# Fitting a nanobody to a charged patch on DNA primase

How do you grip a surface where opposite charges sit side by side? This site on a DNA primase from Paenibacillaceae has a helix carrying acidic E39 and D43 among basic K37, R42 and R44, with nonpolar C40 and L41 in between. A binder has to cover the greasy parts without stranding the charged ones.

The target sequence is: MSIYIVVEGKNDRIKLRRLLSSEITILCTFGTLNAVKLECLRDRIHDDEVFLFMDNDSSGKKIRGVLRDAFPDAQHLYTRRGYAGVEGTPDEYLIAQLEKAALDEFIIY

The starting nanobody is: QVQLQESGGGLVQAGGSLRLSCAASGRTDDLGLMGWFRQAPGKEREFVAAVTWSGRNTYNADSVKGRFTISRDNAKNTVSLQMNSLKPEDTAVYYCAAAELGLSPSSGDGYWGQGTQVTVSS

Modelled complex:
């Protein structure tokens, strides 16, 4: 059983990578999803546990909508409006969100 | 940083078979899609086949369906293309390609090998 977090881009992944143990796999959408990208994500994640950590802006909401349909059991994590996405969110805010999602055993304090 | 190295190209008679291999090295854990493109002289690079991370989903161009089989071994970080019933029109440079998601010749997110020549004589 693997645990996945999906973010939008490389810098979001770099930010979270510093806060999380290697047991969590962090995947990127790299912008707008199409049918092939979505198939690749479904293939990798399959029925494992997944957390959707998209930016809290119009682009992130569109991507989250597509992913919600594809992964209806996924848990959702959010940034605060006014932060520049996951990349631009302070570490302590990210940690609080991860703790709310019960991922605290994987956090590197 | 991913590096891709092709092998297995060569000269073969029509109706024959070849097996291409591509070894991936570097940060390979995130490669959600690997595959092959080819380019014949004077033509645009065209898609041949691709396989997803688990190996469960494969894609083939119509021109090679039933003749080419793509497979992937994540323990060895390799993707292979078994090419059967080869025709002179299969003659091309074959390029290994990989990306975290989707493959596109124009995408900046993919990795490419240097290519291996396949020549099918009549």
């Amino acid at each position: 059983m693997s645990i996945y977090i999906v973010v939008e881009g490389k810098n979001d992944r770099i930010k979270l990578r510093r806060l999380l143990s290697s047991e969590i796999t962090i995947l990127c959408t790299f912008g707008t999803l199409n049918a092939v990208k979505l198939e690749c994500l479904r293939d990798r994640i399959h029925d494992d546990e997944v957390f959707l950590f998209m930016d809290n802006d119009s682009s992130g909401k569109k991507i989250r909508g597509v992913l919600r349909d594809a992964f209806p059991d996924a848990q959702h994590l959010y940034t605060r409006r006014g932060y520049a996405g996951v990349e631009g969110t302070p570490d302590e805010y990210l940690i609080a969100q991860l703790e709310k999602a019960a991922l605290d055993e994987f956090i590197i304090y | 940083q991913v590096q891709l190295q092709e092998s297995g190209g060569g000269l073969v008679q029509a109706g024959g078979s070849l097996r291409l291999s591509c070894a991936a090295s570097g940060r390979t854990d995130d490669l959600g899609l690997m595959g092959w493109f080819r380019q014949a002289p004077g033509k645009e690079r065209e898609f041949v086949a691709a396989v997803t991370w688990s190996g469960r989903n494969t894609y083939n161009a119509d021109s090679v369906k039933g003749r080419f089989t793509i497979s992937r071994d994540n323990a060895k970080n390799t993707v292979s293309l078994q090419m059967n019933s080869l025709k002179p029109e299969d003659t091309a440079v074959y390029y290994c390609a990989a990306a975290e998601l989707g493959l596109s010749p124009s995408s900046g997110d993919g990795y490419w090998g240097q290519g291996t020549q396949v020549t099918v004589s009549s």

All structures and binding effects here come from computer prediction, with no laboratory measurement behind them. Numbering is sequential along each chain. Target residues are called out as such, and the rest belong to the nanobody. Each mutant is built on the best design so far and compared with it.

## 1. G32V/N57R

Should G32V/N57R be a priority to make? G32, in the CDR1 loop, only grazes target C40. N57, in CDR2, rests on target E39 and hydrogen-bonds to target D43.

Result: No, predicted binding falls. V32 packs against target C40 and R44, while R57 trades the hydrogen bond for a salt bridge with target E39. These attractive-looking contacts do not explain the drop.

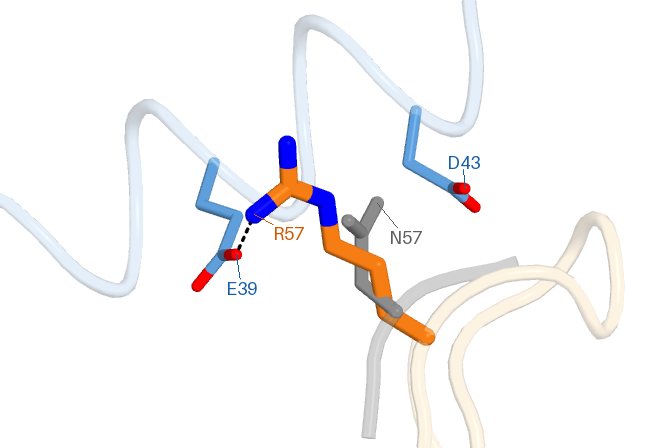
N57R beside target E39 and D43, with the old side chain gray, the new one orange and target residues blue. Each close-up shows one of several predicted models, with close polar atoms joined by dashes; a bond that most other predictions lack is treated as absent in the text.

## 2. W53I/S54G

Is W53I/S54G predicted to bind better or worse? Both CDR2 residues make backbone hydrogen bonds to target D43. S54 adds another through its side chain, and W53 lies against target R44.

Result: Far worse, the prediction says. No reliable binding pose emerges. Losing the ring, losing the hydroxyl or loosening the loop with glycine could each be responsible.

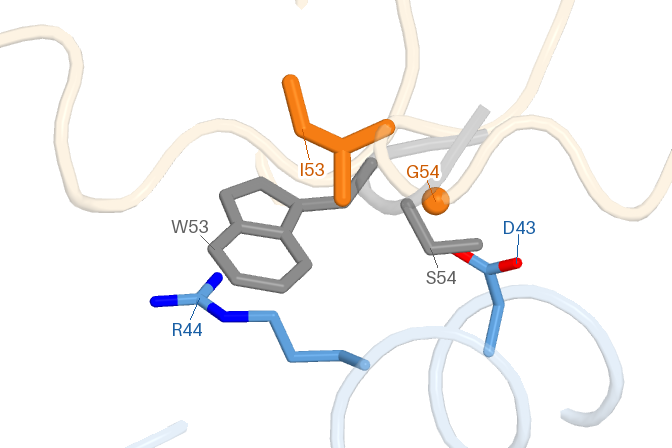
W53I/S54G with target D43 and R44.

## 3. G32N/P105L

Which way does G32N/P105L push predicted binding? G32 just brushes target C40, and P105, in CDR3, has no lasting target contact.

Result: Upward in the model, so both mutations are kept. N32 hydrogen-bonds to target R44, while L105 makes no consistent contact. An amide suits an arginine partner, though this pair cannot separate the two contributions.

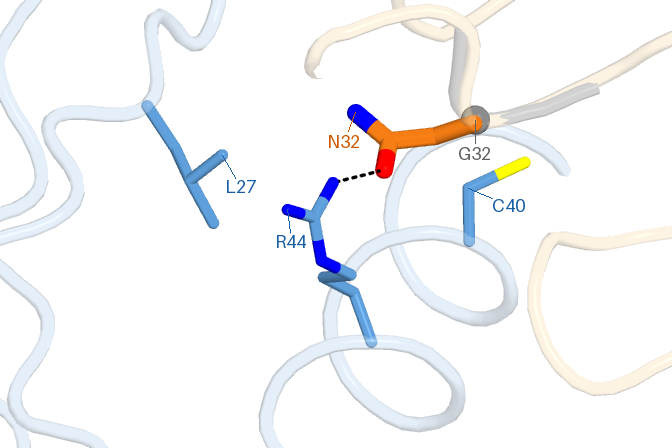
G32N near target L27, C40 and R44.

## 4. Y59F/L101Y

Is Y59F/L101Y worth prioritizing? Y59 hydrogen-bonds to target E39, and L101, in CDR3, nestles against target T29, K37 and L41.

Result: No, predicted binding drops sharply. Y101 reaches more of the target and hydrogen-bonds to its C28 backbone, but F59 and N57 both lose target E39. The missing hydroxyl may be costly, or the ring at 101 may fit awkwardly.

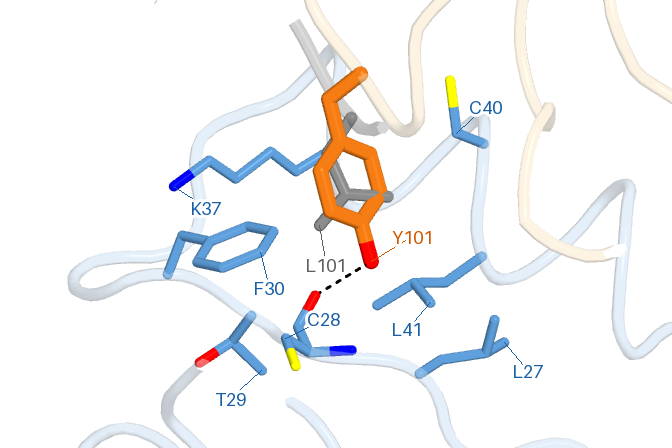
L101Y among target C28, T29, F30, K37, C40 and L41.

## 5. N32S/L33A

Is N32S/L33A expected to bind better or worse? In CDR1, N32 hydrogen-bonds to target R44 and L33 covers target C40.

Result: Much worse, by prediction. S32 only skims target C40, A33 loses touch, and N57 leaves target E39. Both replacements are probably too short to do the old jobs.

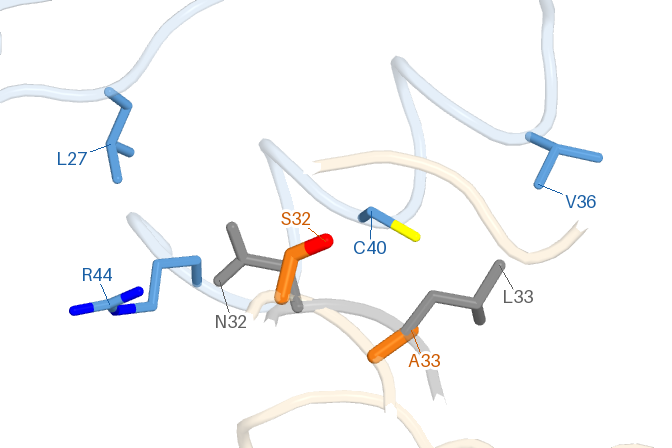
N32S/L33A with target V36, C40 and R44.

## 6. L33T/L101M

Where does L33T/L101M take computed binding? L33 sits on target C40, and L101 on target T29, K37 and L41.

Result: Steeply downward in the model. T33 has no stable contact, and M101 now meets target F30, C40 and L41. The pose shifts, breaking the bond from N32 to target R44. The leucines may help hold the binder in register.

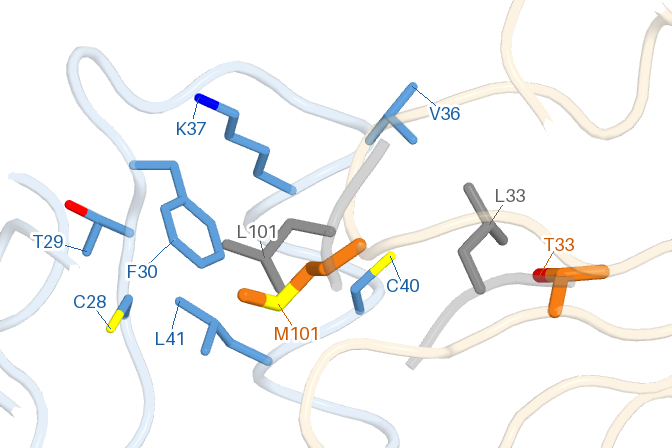
L33T/L101M with target T29, F30, K37, C40 and L41.

## 7. W53Y/E100D

Should W53Y/E100D move up the queue? W53 lies on target R44 and makes a backbone bond to target D43. E100, in CDR3, forms a salt bridge with target R13 and packs on target F30.

Result: No, expected binding falls. Both new residues keep the same partners, so the contacts offer no explanation. A smaller ring or a shorter acid may simply fit less snugly.

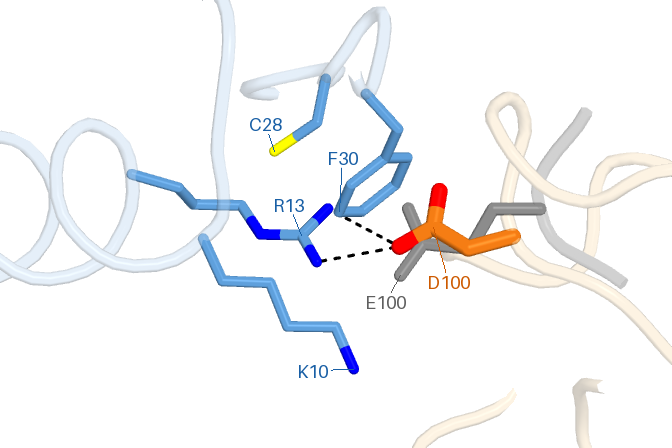
E100D near target R13 and F30.

## 8. N57Q

Is N57Q predicted to bind better or worse? N57 touches target E39 and hydrogen-bonds to target D43.

Result: Neither; the prediction is about the same, and N57 stays. Q57 keeps the packing but drops the hydrogen bond, which suggests that this bond matters little.

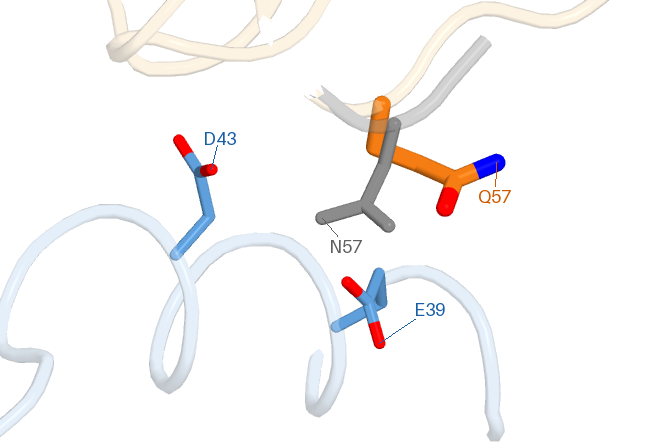
N57Q beside target E39 and D43.

## 9. T52F/E100L

In which direction does T52F/E100L move predicted binding? T52, in CDR2, packs on and hydrogen-bonds to target D43. E100 pairs with target R13 and leans on target F30.

Result: Far downward, as modelled. F52 spreads over target E39, C40 and D43 without the hydrogen bond, and L33 comes off target C40. L100 has no lasting contact. Nonpolar side chains probably make poor substitutes where the partners are charged.

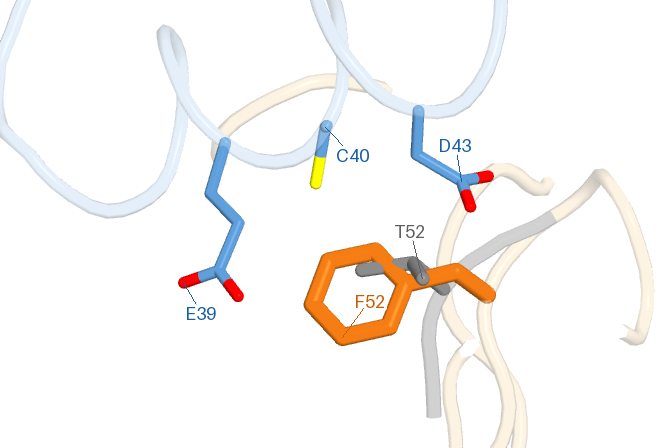
T52F against target E39, C40 and D43.

## 10. S54D

Does S54D deserve priority? S54 hydrogen-bonds to target D43 through both backbone and side chain.

Result: No, predicted binding falls a long way. The model cannot place the binder with confidence. The likely cause is repulsion between the new carboxylate and target D43.

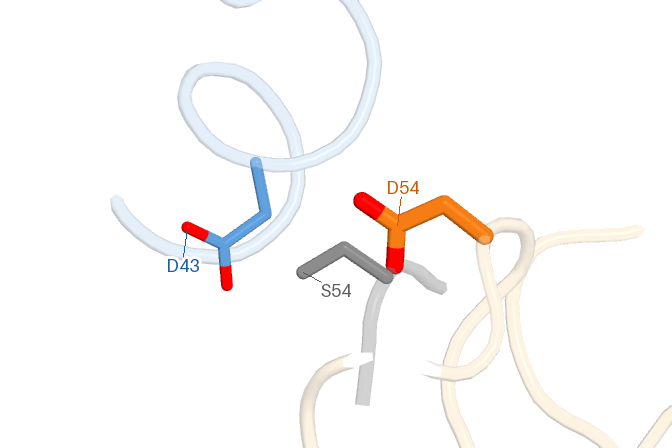
S54D with target D43.

## 11. S54R

Is S54R expected to bind better or worse? It replaces the same serine that bonds to target D43.

Result: Better, by prediction, and R54 carries forward. It keeps the backbone bond, hydrogen-bonds to the backbone of target D43 and R44, packs on target D43 and H46, and forms a salt bridge with target D48. G55 and R56 also engage target D43, while N57 lets go of it. A long, positive side chain appears to suit this acidic corner.

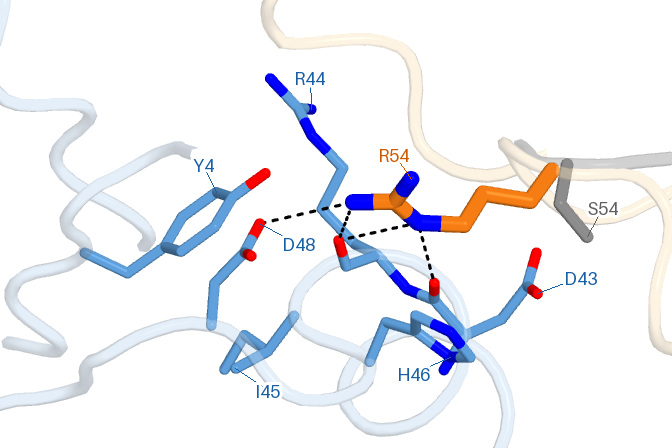
S54R with target D43, R44, H46 and D48.

## 12. G102V

Which way does G102V push modelled binding? G102, in CDR3, lightly touches target V36 and C40.

Result: Nowhere; predicted binding stays about level, and the mutation is set aside. V102 packs on target K37, apparently to little benefit.

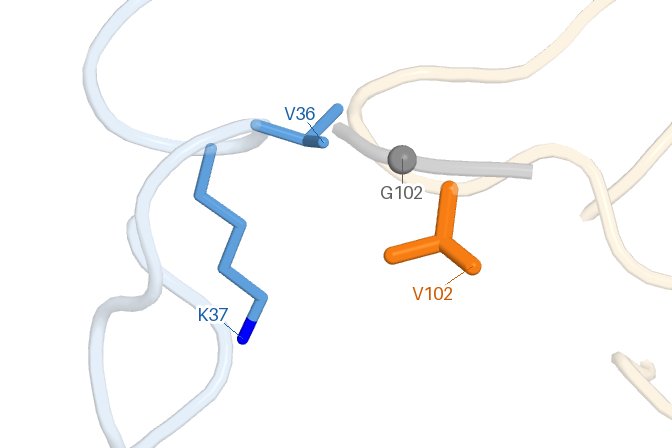
G102V near target V36 and K37.

## 13. N32G/Y59F

Should N32G/Y59F be prioritized? N32 hydrogen-bonds to target R44, and Y59 to target E39.

Result: No, computed binding drops heavily. Neither replacement holds on to the target, and G55 loses its bond to target D43. Both polar groups may matter, although neither is removed alone here.

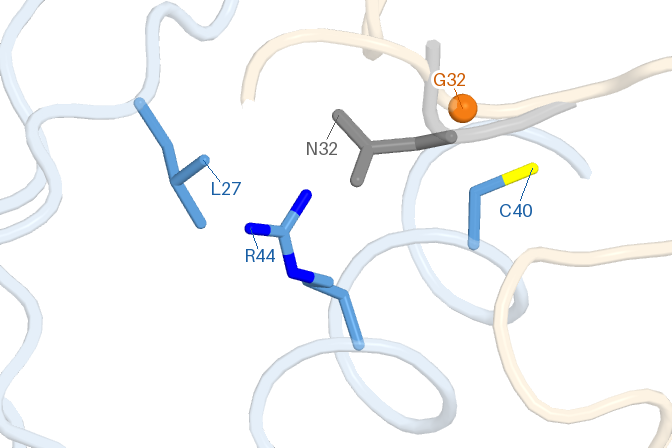
N32G near target L27, C40 and R44.

## 14. L33I

Is L33I predicted to bind better or worse? L33 packs against target C40.

Result: About the same in the model, so leucine stays. I33 covers the same residue, although D30 loses its salt bridge with target R13. Similar nonpolar bulk seems to be enough at 33.

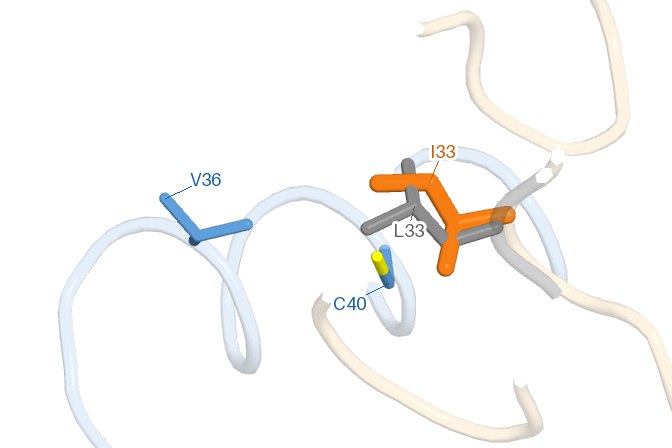
L33I beside target V36 and C40.

## 15. G102V/D109Y

Where does G102V/D109Y take computed binding? In CDR3, G102 grazes target V36 and C40, and D109 grazes target K10.

Result: Upward, by prediction, and both mutations are kept. V102 makes only glancing contacts and Y109 no steady ones, but L103 now packs on target N34 and K37 and makes a backbone hydrogen bond to target N34. Since G102V alone changed little, D109Y seems to be needed, perhaps reshaping the loop alone or together with the valine.

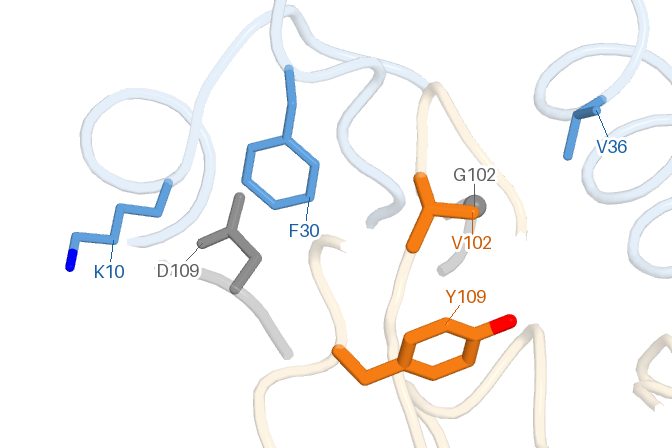
G102V/D109Y with target K10, F30 and V36.

## 16. N57I/E100W

Is N57I/E100W one to prioritize? N57 rests on target E39, while E100 forms a salt bridge with target R13 and touches target F30.

Result: No, predicted binding falls sharply. I57 keeps its contact, and W100 packs on target R13, C28 and F30. The salt bridge is gone, however, and R27 now sits near the like-charged target R13. Lost charge pairing is a plausible cause, though I57 may contribute.

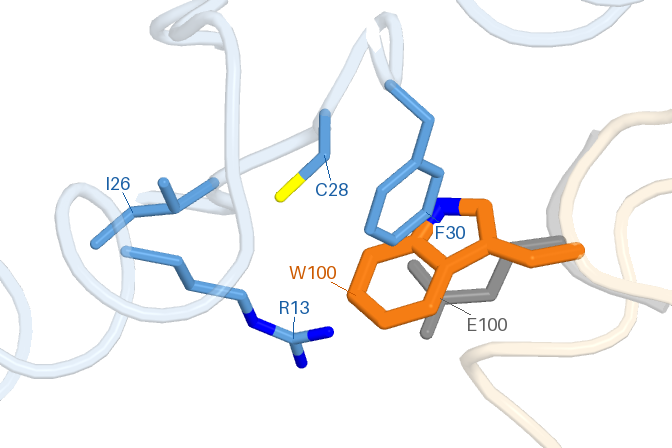
E100W among target R13, C28 and F30.

## What this target wants

The best design overall is mutant 15, which carries G32N/S54R/G102V/P105L/D109Y. It has a confidently modelled interface and is predicted to bind far better than the starting nanobody.

Its sequence is: QVQLQESGGGLVQAGGSLRLSCAASGRTDDLNLMGWFRQAPGKEREFVAAVTWRGRNTYNADSVKGRFTISRDNAKNTVSLQMNSLKPEDTAVYYCAAAELVLSLSSGYGYWGQGTQVTVSS

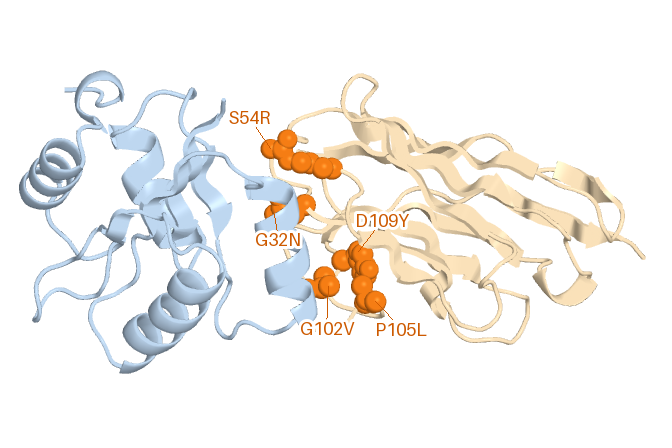
The final complex, with the target pale blue, the binder pale orange and side chains that differ from the start as orange spheres.

The predictions favor a CDR2 that surrounds target D43 with hydrogen bonds, using T52 and the backbone of residues 53 to 55. Position 54 has the clearest preference: arginine, which reaches target D48, and not aspartate.

The other preferences rest largely on paired mutations and are less certain. The favored design meets target R44 with N32 and W53, target E39 with the Y59 hydroxyl, and target R13 with the acids D30 and E100. In between, it uses medium-sized nonpolar side chains: leucine or isoleucine at 33 on target C40, and leucine at 101 against target K37 and L41. L103 and L105 extend that cover to target N34 and V36, with Y109 perhaps helping indirectly.

The predictions argue against shrinking 32 and 33, removing the charge at 100, and trading hydrogen bonds to charged residues for extra nonpolar bulk.